# Side-chain swaps in a nanobody against ribosomal protein uL23

The target is large ribosomal subunit protein uL23 from Bacilli.

Target sequence: MDARDIIKRPVVTEESTSILDDKKYTFEVDTRATKTQVKYAIEEIFDVKVAKVNVMNYKGKLKRMGRYAGYTNKRRKAIVTVTADSKEIQFFEV

Starting nanobody, numbered sequentially along the chain: EVQLVESGGGLVQPGGSLRLSCVGSGRNFDFATMGWYRQAPGQEPEFLARINFFGRTLYADSVKGRFTISRDLAKSTVYLQMDYLKPEDTAVYYCNARLPKRGEEAWGQGTQVTVSS

The two are predicted to dock like this:
């Protein structure tokens, strides 16, 4: 799976912004992505070293579609902690 | 490889407004830090504004309060809203992309902005 297929978009909220000073960056990722896949994708895309990845799943809402029901809007987020030694930390800053 | 195309330049009267657009394509464009620069004849290029992947912005003091950079990731487009334009804003305006990997940088062809009566 290509790195751009794993890392979908940044998550920019008051909560995610409050942890940026701790070198923690929040992304929406593919719902099937493992911590290891997220780590390597971030390192490949941003040329940084990742110390830790925490993932969270969001189940979405139950919806009816004709005779069937299923959950919609499933999302997976990852909080990626970049090492203090990362030379490319400035890329996440402006 | 990333390609950038600017548009929205033109002639405008002092005090007027223009919105420049920069449409990007290519691998990793959505993760680039995007910026706007300008160059008047006989002058060094001048940094104006930058916006990163997370939406954080930086402005040059010369344009702070008058220019606004914004980004629409879905449209692969970066904008520069320019308000209260002055004759000294006359220049060729360039879109720039700094890709995550070192040394990877792309520039647009430029769009002319002329502020004159």

All structures and outcomes here are computed predictions, and none has been measured experimentally.

## Round 1: R27S, F53Y

What do R27S in CDR1 and F53Y in CDR2 do to the starting nanobody, the first baseline?

Result: Predicted affinity decreases, so the baseline stays. Binder R27 originally forms a salt bridge with target D2, while binder F53 lies against target R9, P10, F27 and F46. The variant has no reliable pose. Losing the charge pair or burying a hydroxyl could each be responsible.

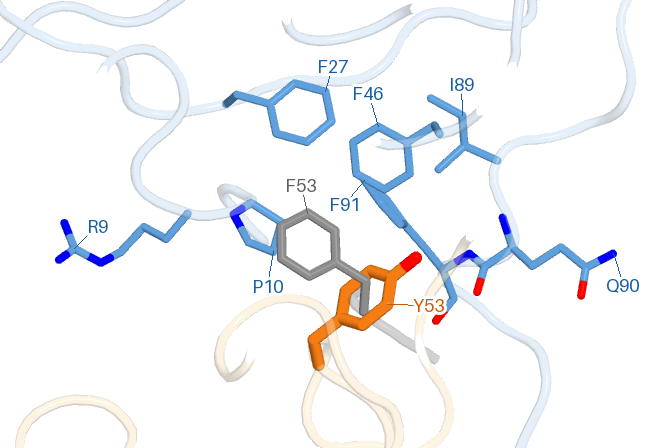
F53Y near target P10, F27 and F46, with the old side chain gray, the new one orange and target residues blue. Throughout, dashed lines are the polar contacts of just the one model drawn; only those that persist from model to model count as bonds in the text.

## Round 2: T33I, I51V, L99D

How do T33I, I51V and L99D, one in each CDR, fare together?

Result: Predicted binding is improved, and all three enter the baseline. Binder T33 only grazes target F91, whereas the larger I33 rests against target Q90. Binder N28 also gains a hydrogen bond to target R4. Neither V51 nor D99 steadily touches the target, making T33I the likeliest contributor, though this round does not isolate it.

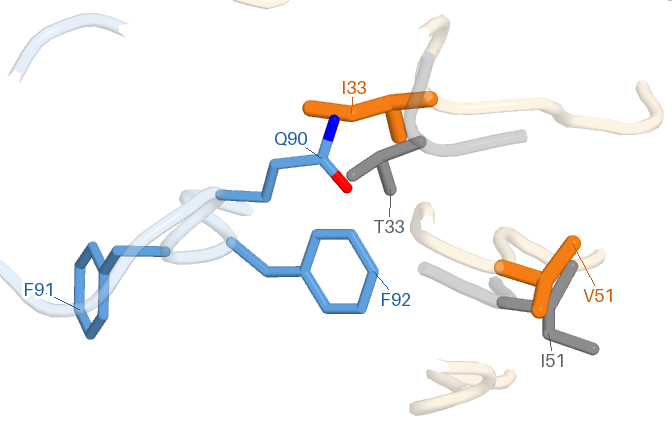
T33I and I51V with target Q90, F91 and F92.

## Round 3: V51E, R56E, P100L

What follows from V51E and R56E in CDR2, plus P100L in CDR3?

Result: Predicted affinity decreases sharply, and the swaps are dropped. In the baseline, binder R56 contacts target F92 and binder P100 contacts target F46. The variant cannot be placed with confidence. Position 51 usually faces a nanobody's core, where a charge is costly, and removing proline may loosen CDR3.

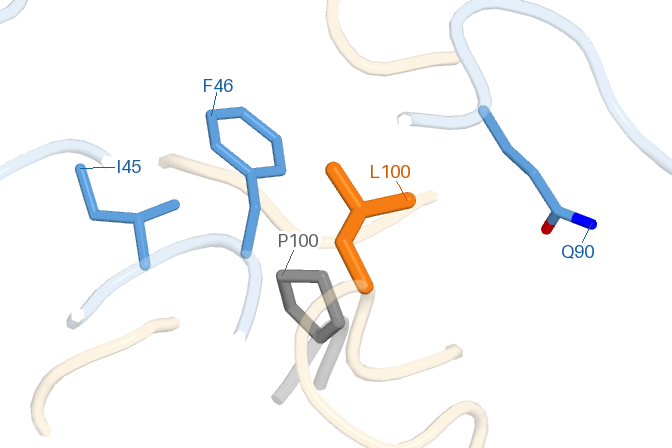
P100L beside target I45, F46 and Q90.

## Round 4: N52A, T57E, K101N

How does the baseline respond to N52A and T57E in CDR2 with K101N in CDR3?

Result: The variant underperforms badly in silico and is set aside. Binder K101 hydrogen-bonds to the backbone of target E43 and leans on target F46, a reach that the shorter asparagine may lack. Binder N52 brushes target Q90 and F92, while binder T57 has no stable contact. Without a dependable new pose, the cause remains open.

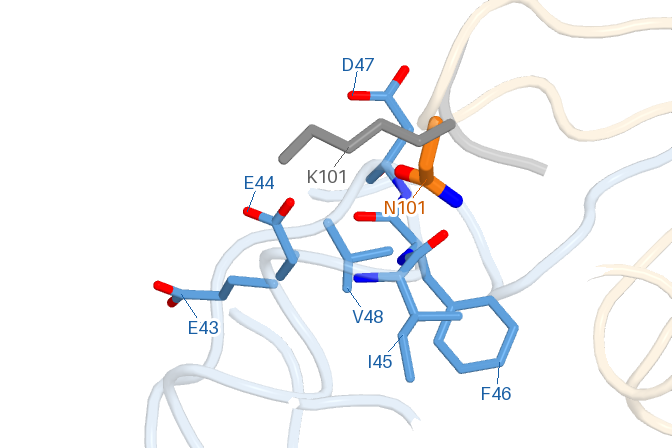
K101N, overlaid on the baseline pose, near target E43, E44 and F46.

## Round 5: F53M

What does F53M alone do in CDR2?

Result: Predicted affinity increases, and M53 joins the baseline. Methionine keeps the ring's contacts with target P10, F27 and F46, gives up target R9 and adds target F91 and F92. The pose shifts, bringing binder F31 onto target R9, P10 and F27. A flexible nonpolar chain may fit this aromatic patch better than a rigid ring, enough to offset losses that include the salt bridge from binder R27 to target D2.

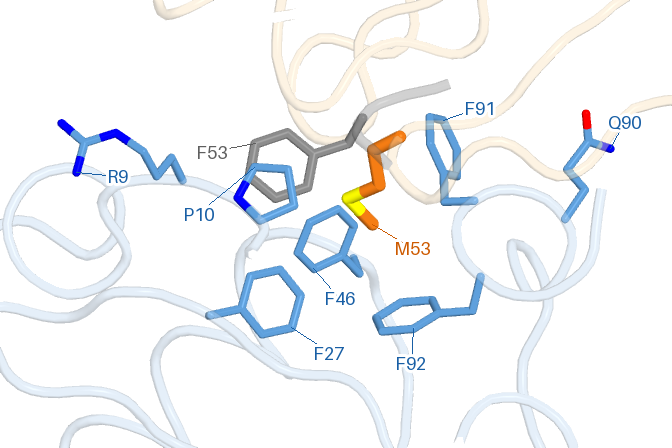
F53M among target P10, F27, F46, F91 and F92.

## Round 6: D99N

Does removing a CDR3 charge with D99N matter?

Result: Predicted binding is essentially unchanged, so D99 stays. The aspartate skims target R4 and F91, and the asparagine skims only F91. Binder I33 loses its contact with target Q90. Position 99 seems too peripheral for this charge to count for much.

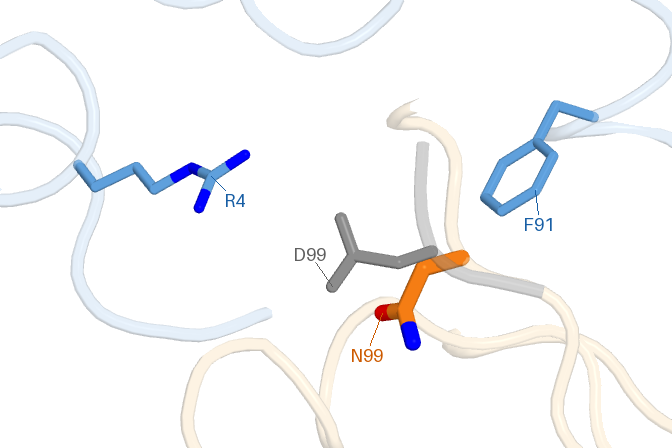
D99N with target R4 and F91.

## Round 7: F31Y, F54H, R56P

What happens when F31Y in CDR1 accompanies F54H and R56P in CDR2?

Result: Predicted binding is greatly reduced, and the baseline holds. Binder F31 and F54 both cover target P10 and F27, while binder R56 forms salt bridges with target D21 and E93. No trustworthy pose emerges for the variant. More polar rings may suit the oily surface poorly, and proline removes the charge while constraining the backbone.

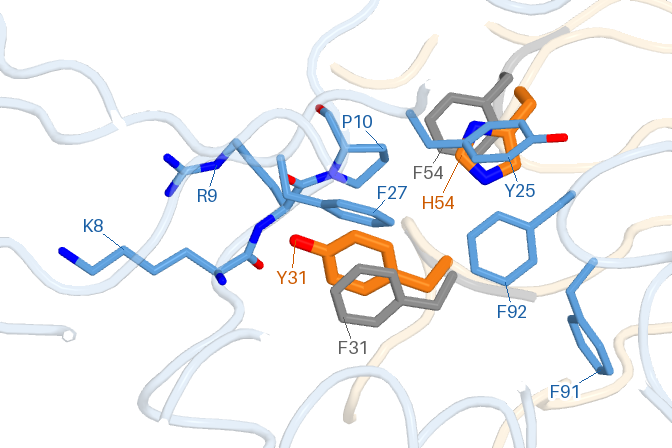
F54H and F31Y, overlaid on the baseline pose, near target P10, Y25, F27 and F92.

## Round 8: M53F, F54M

What if neighbouring CDR2 side chains trade places through M53F and F54M?

Result: The exchange is expected to hurt severely and is not kept. Baseline F54 touches target P10, L20, Y25, F27 and F92, but the variant's contacts are uncertain. The setback exceeds simply undoing round 5, suggesting that position 54 prefers its ring to methionine.

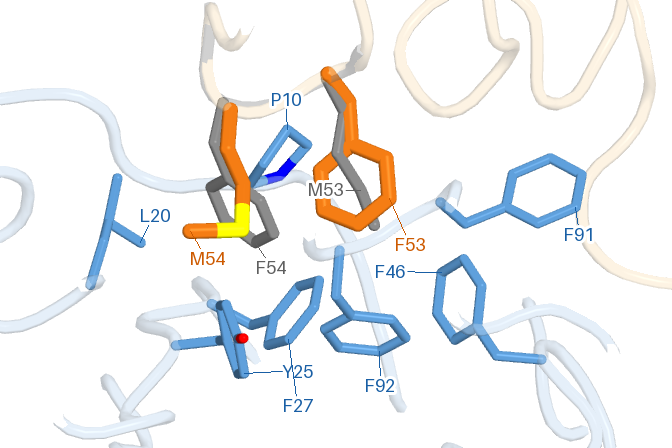
M53F and F54M, overlaid on the baseline pose, near target P10, Y25, F27 and F46.

## Round 9: N28Y, R56L

How do N28Y in CDR1 and R56L in CDR2 compare with the baseline?

Result: The pair outperforms it in silico, and both swaps carry forward. Binder N28 hardly reaches target R4, whereas Y28 lies against target R4 and I45. Binder L56 gives up arginine's salt bridges but still contacts target L20, E93 and V94. Binder R27 regains target D2, binder F31 regains target I45, and framework L73 meets target P10. Broader packing plausibly explains the gain, though neither swap can be credited alone.

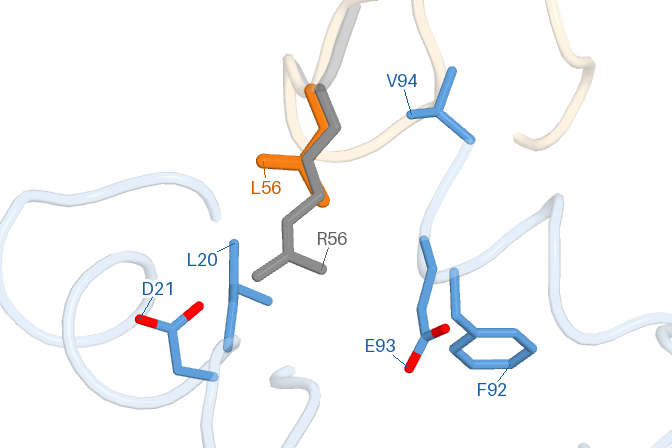
R56L beside target L20, D21, E93 and V94.

## Round 10: F31Q

What is the effect of F31Q in CDR1?

Result: Predicted affinity decreases steeply, so F31 remains. Its ring nestles among target R4, I7, R9, P10, F27, I45 and F46. With glutamine, no convincing pose is found. A polar amide probably cannot replace the ring's broad hydrophobic surface.

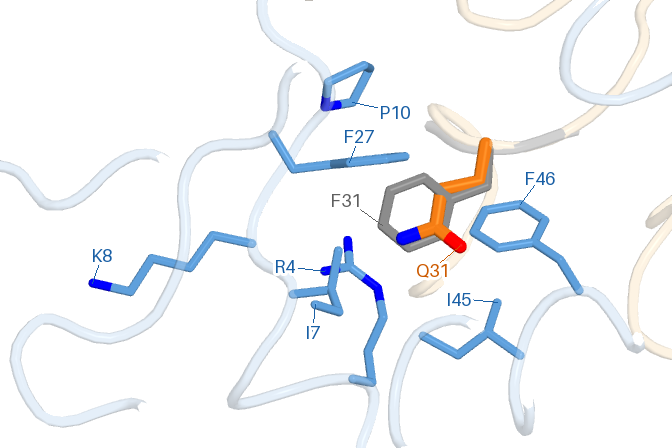
F31Q, overlaid on the baseline pose, among target I7, P10, F27, I45 and F46.

## Round 11: Y28N, I33T, L56R

What comes of restoring starting residues with Y28N, I33T and L56R?

Result: Predicted binding is strongly reduced, and the baseline stands. Binder N28 hydrogen-bonds to target R4 and binder R56 pairs with target D21, but packing thins. Position 28 loses target I45, position 56 loses target E93 and V94, and position 33 loses target F91 and only grazes Q90. The new polar links apparently do not compensate.

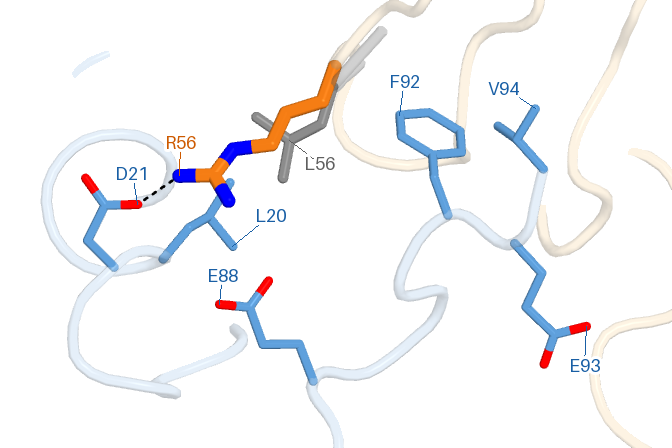
L56R near target L20, D21, E93 and V94.

## Round 12: F31Y, K101L

How does F31Y fare alongside K101L in CDR3?

Result: This variant underperforms by a wide margin in silico and is discarded. The pose moves, and binder Y31 retains only target R9 and P10. Binder position 101 trades a salt bridge with target E44 for a backbone hydrogen bond to target R4 and packing against target I7, I45 and F46. Binder R27 loses target D2 and R4. The hydroxyl may push the ring out of its site, or leucine may compete for that surface.

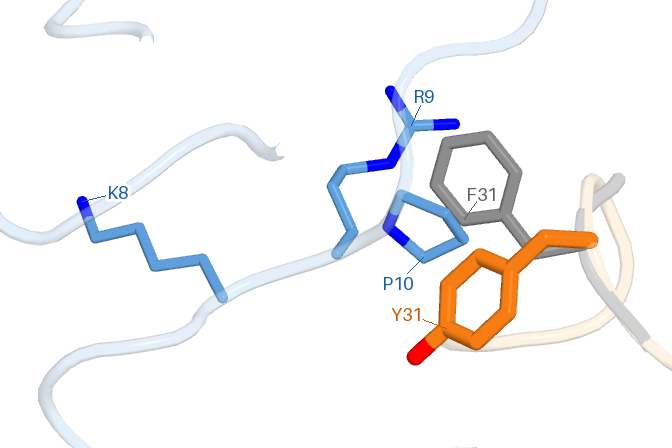
F31Y near target K8, R9 and P10, with the old binder overlaid on the new pose.

## Round 13: R50Y, F54H, P100R

What do R50Y and F54H in CDR2 do together with P100R in CDR3?

Result: They are expected to hurt considerably, and none is kept. Baseline R50 touches target V94, and baseline P100 sits against target I45, F46 and F91. The variant's placement is unresolved. Both H54 and R100 would bring polarity to largely nonpolar sites, but their effects cannot be separated from each other or from R50Y.

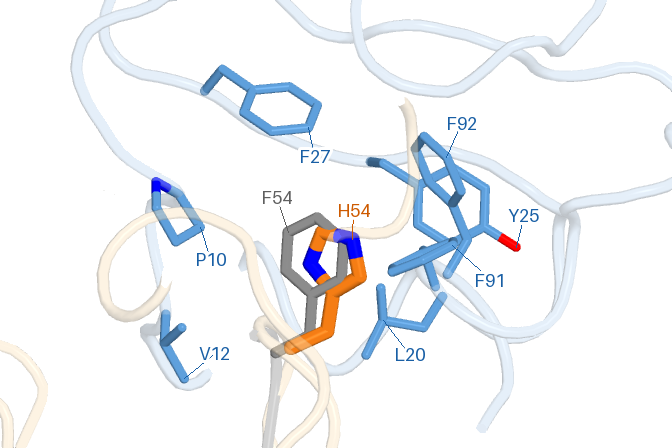
F54H, overlaid on the baseline pose, among target P10, L20, Y25, F27 and F92.

## Round 14: I33T

What does I33T in CDR1 do by itself?

Result: Predicted affinity decreases greatly, so I33 stays. Isoleucine presses against target Q90 and F91, while threonine makes no lasting contact. Binder N52 also loses its hydrogen bond to the backbone of target F91, and binder F31 loses target I45. Isoleucine thus appears to steady the wider interface, and its removal could explain much of round 11.

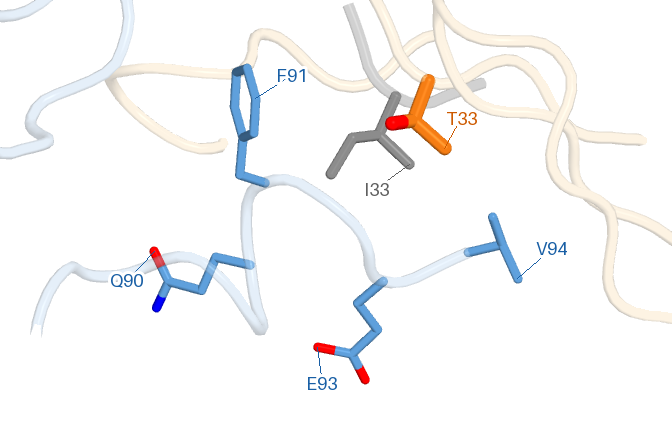
I33T with target Q90 and F91.

## Round 15: Y28S, M53F

Where do Y28S in CDR1 and M53F in CDR2 leave the design?

Result: Predicted binding is much reduced, leaving the baseline in place. No credible pose is available, but serine is probably too small to span target R4 and I45 as tyrosine does. Phenylalanine at binder position 53 also reverses the favorable swap of round 5, so both may contribute.

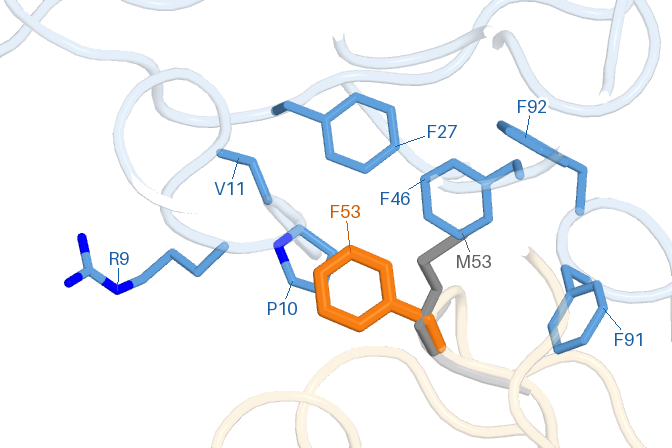
M53F, overlaid on the baseline pose, near target P10, F27, F46 and F91.

## Round 16: L56I

Does moving a side-chain branch with L56I in CDR2 make a difference?

Result: Predicted binding is about the same, and L56 is retained. Both isomers contact target L20, E93 and V94, although framework L73 loses target P10 in the variant. This site seems to accept either shape.

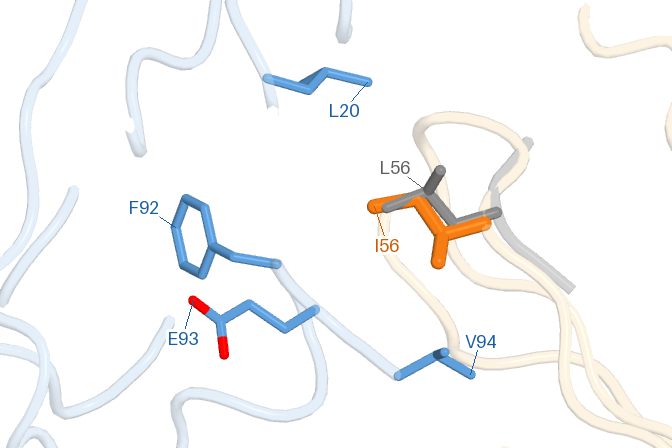
L56I beside target L20, E93 and V94.

## The final design

The best design is the baseline from round 9, carrying N28Y, T33I, I51V, F53M, R56L and L99D. It far outperforms the start in silico, and its interface is modelled with moderate confidence.

Final sequence: EVQLVESGGGLVQPGGSLRLSCVGSGRYFDFAIMGWYRQAPGQEPEFLARVNMFGLTLYADSVKGRFTISRDLAKSTVYLQMDYLKPEDTAVYYCNARDPKRGEEAWGQGTQVTVSS

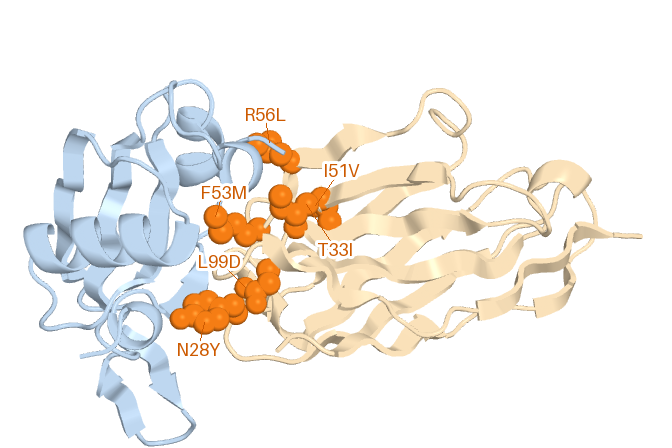
The final complex, with the target pale blue, the binder pale orange and side chains that differ from the start as orange spheres.

## What this target wants from a binder

The predictions favor nonpolar coverage of target P10, F27, I45, F46, F91 and F92. Single swaps give the clearest evidence: the binder does better with phenylalanine than glutamine at 31, isoleucine than threonine at 33, and methionine than phenylalanine at 53. Combined swaps lend weaker support to binder Y28, F54 and P100. Leucine and isoleucine serve about equally at 56, as do aspartate and asparagine at 99.

Around this core, the modelled binder pairs R27 with target D2 and D5, pairs K101 with target E44, and hydrogen-bonds N52 to the backbone of target F91 and F92. The predictions argue against adding polarity at 31 or 33, probably also at 54 or 100, and against giving up close packing for extra polar contacts.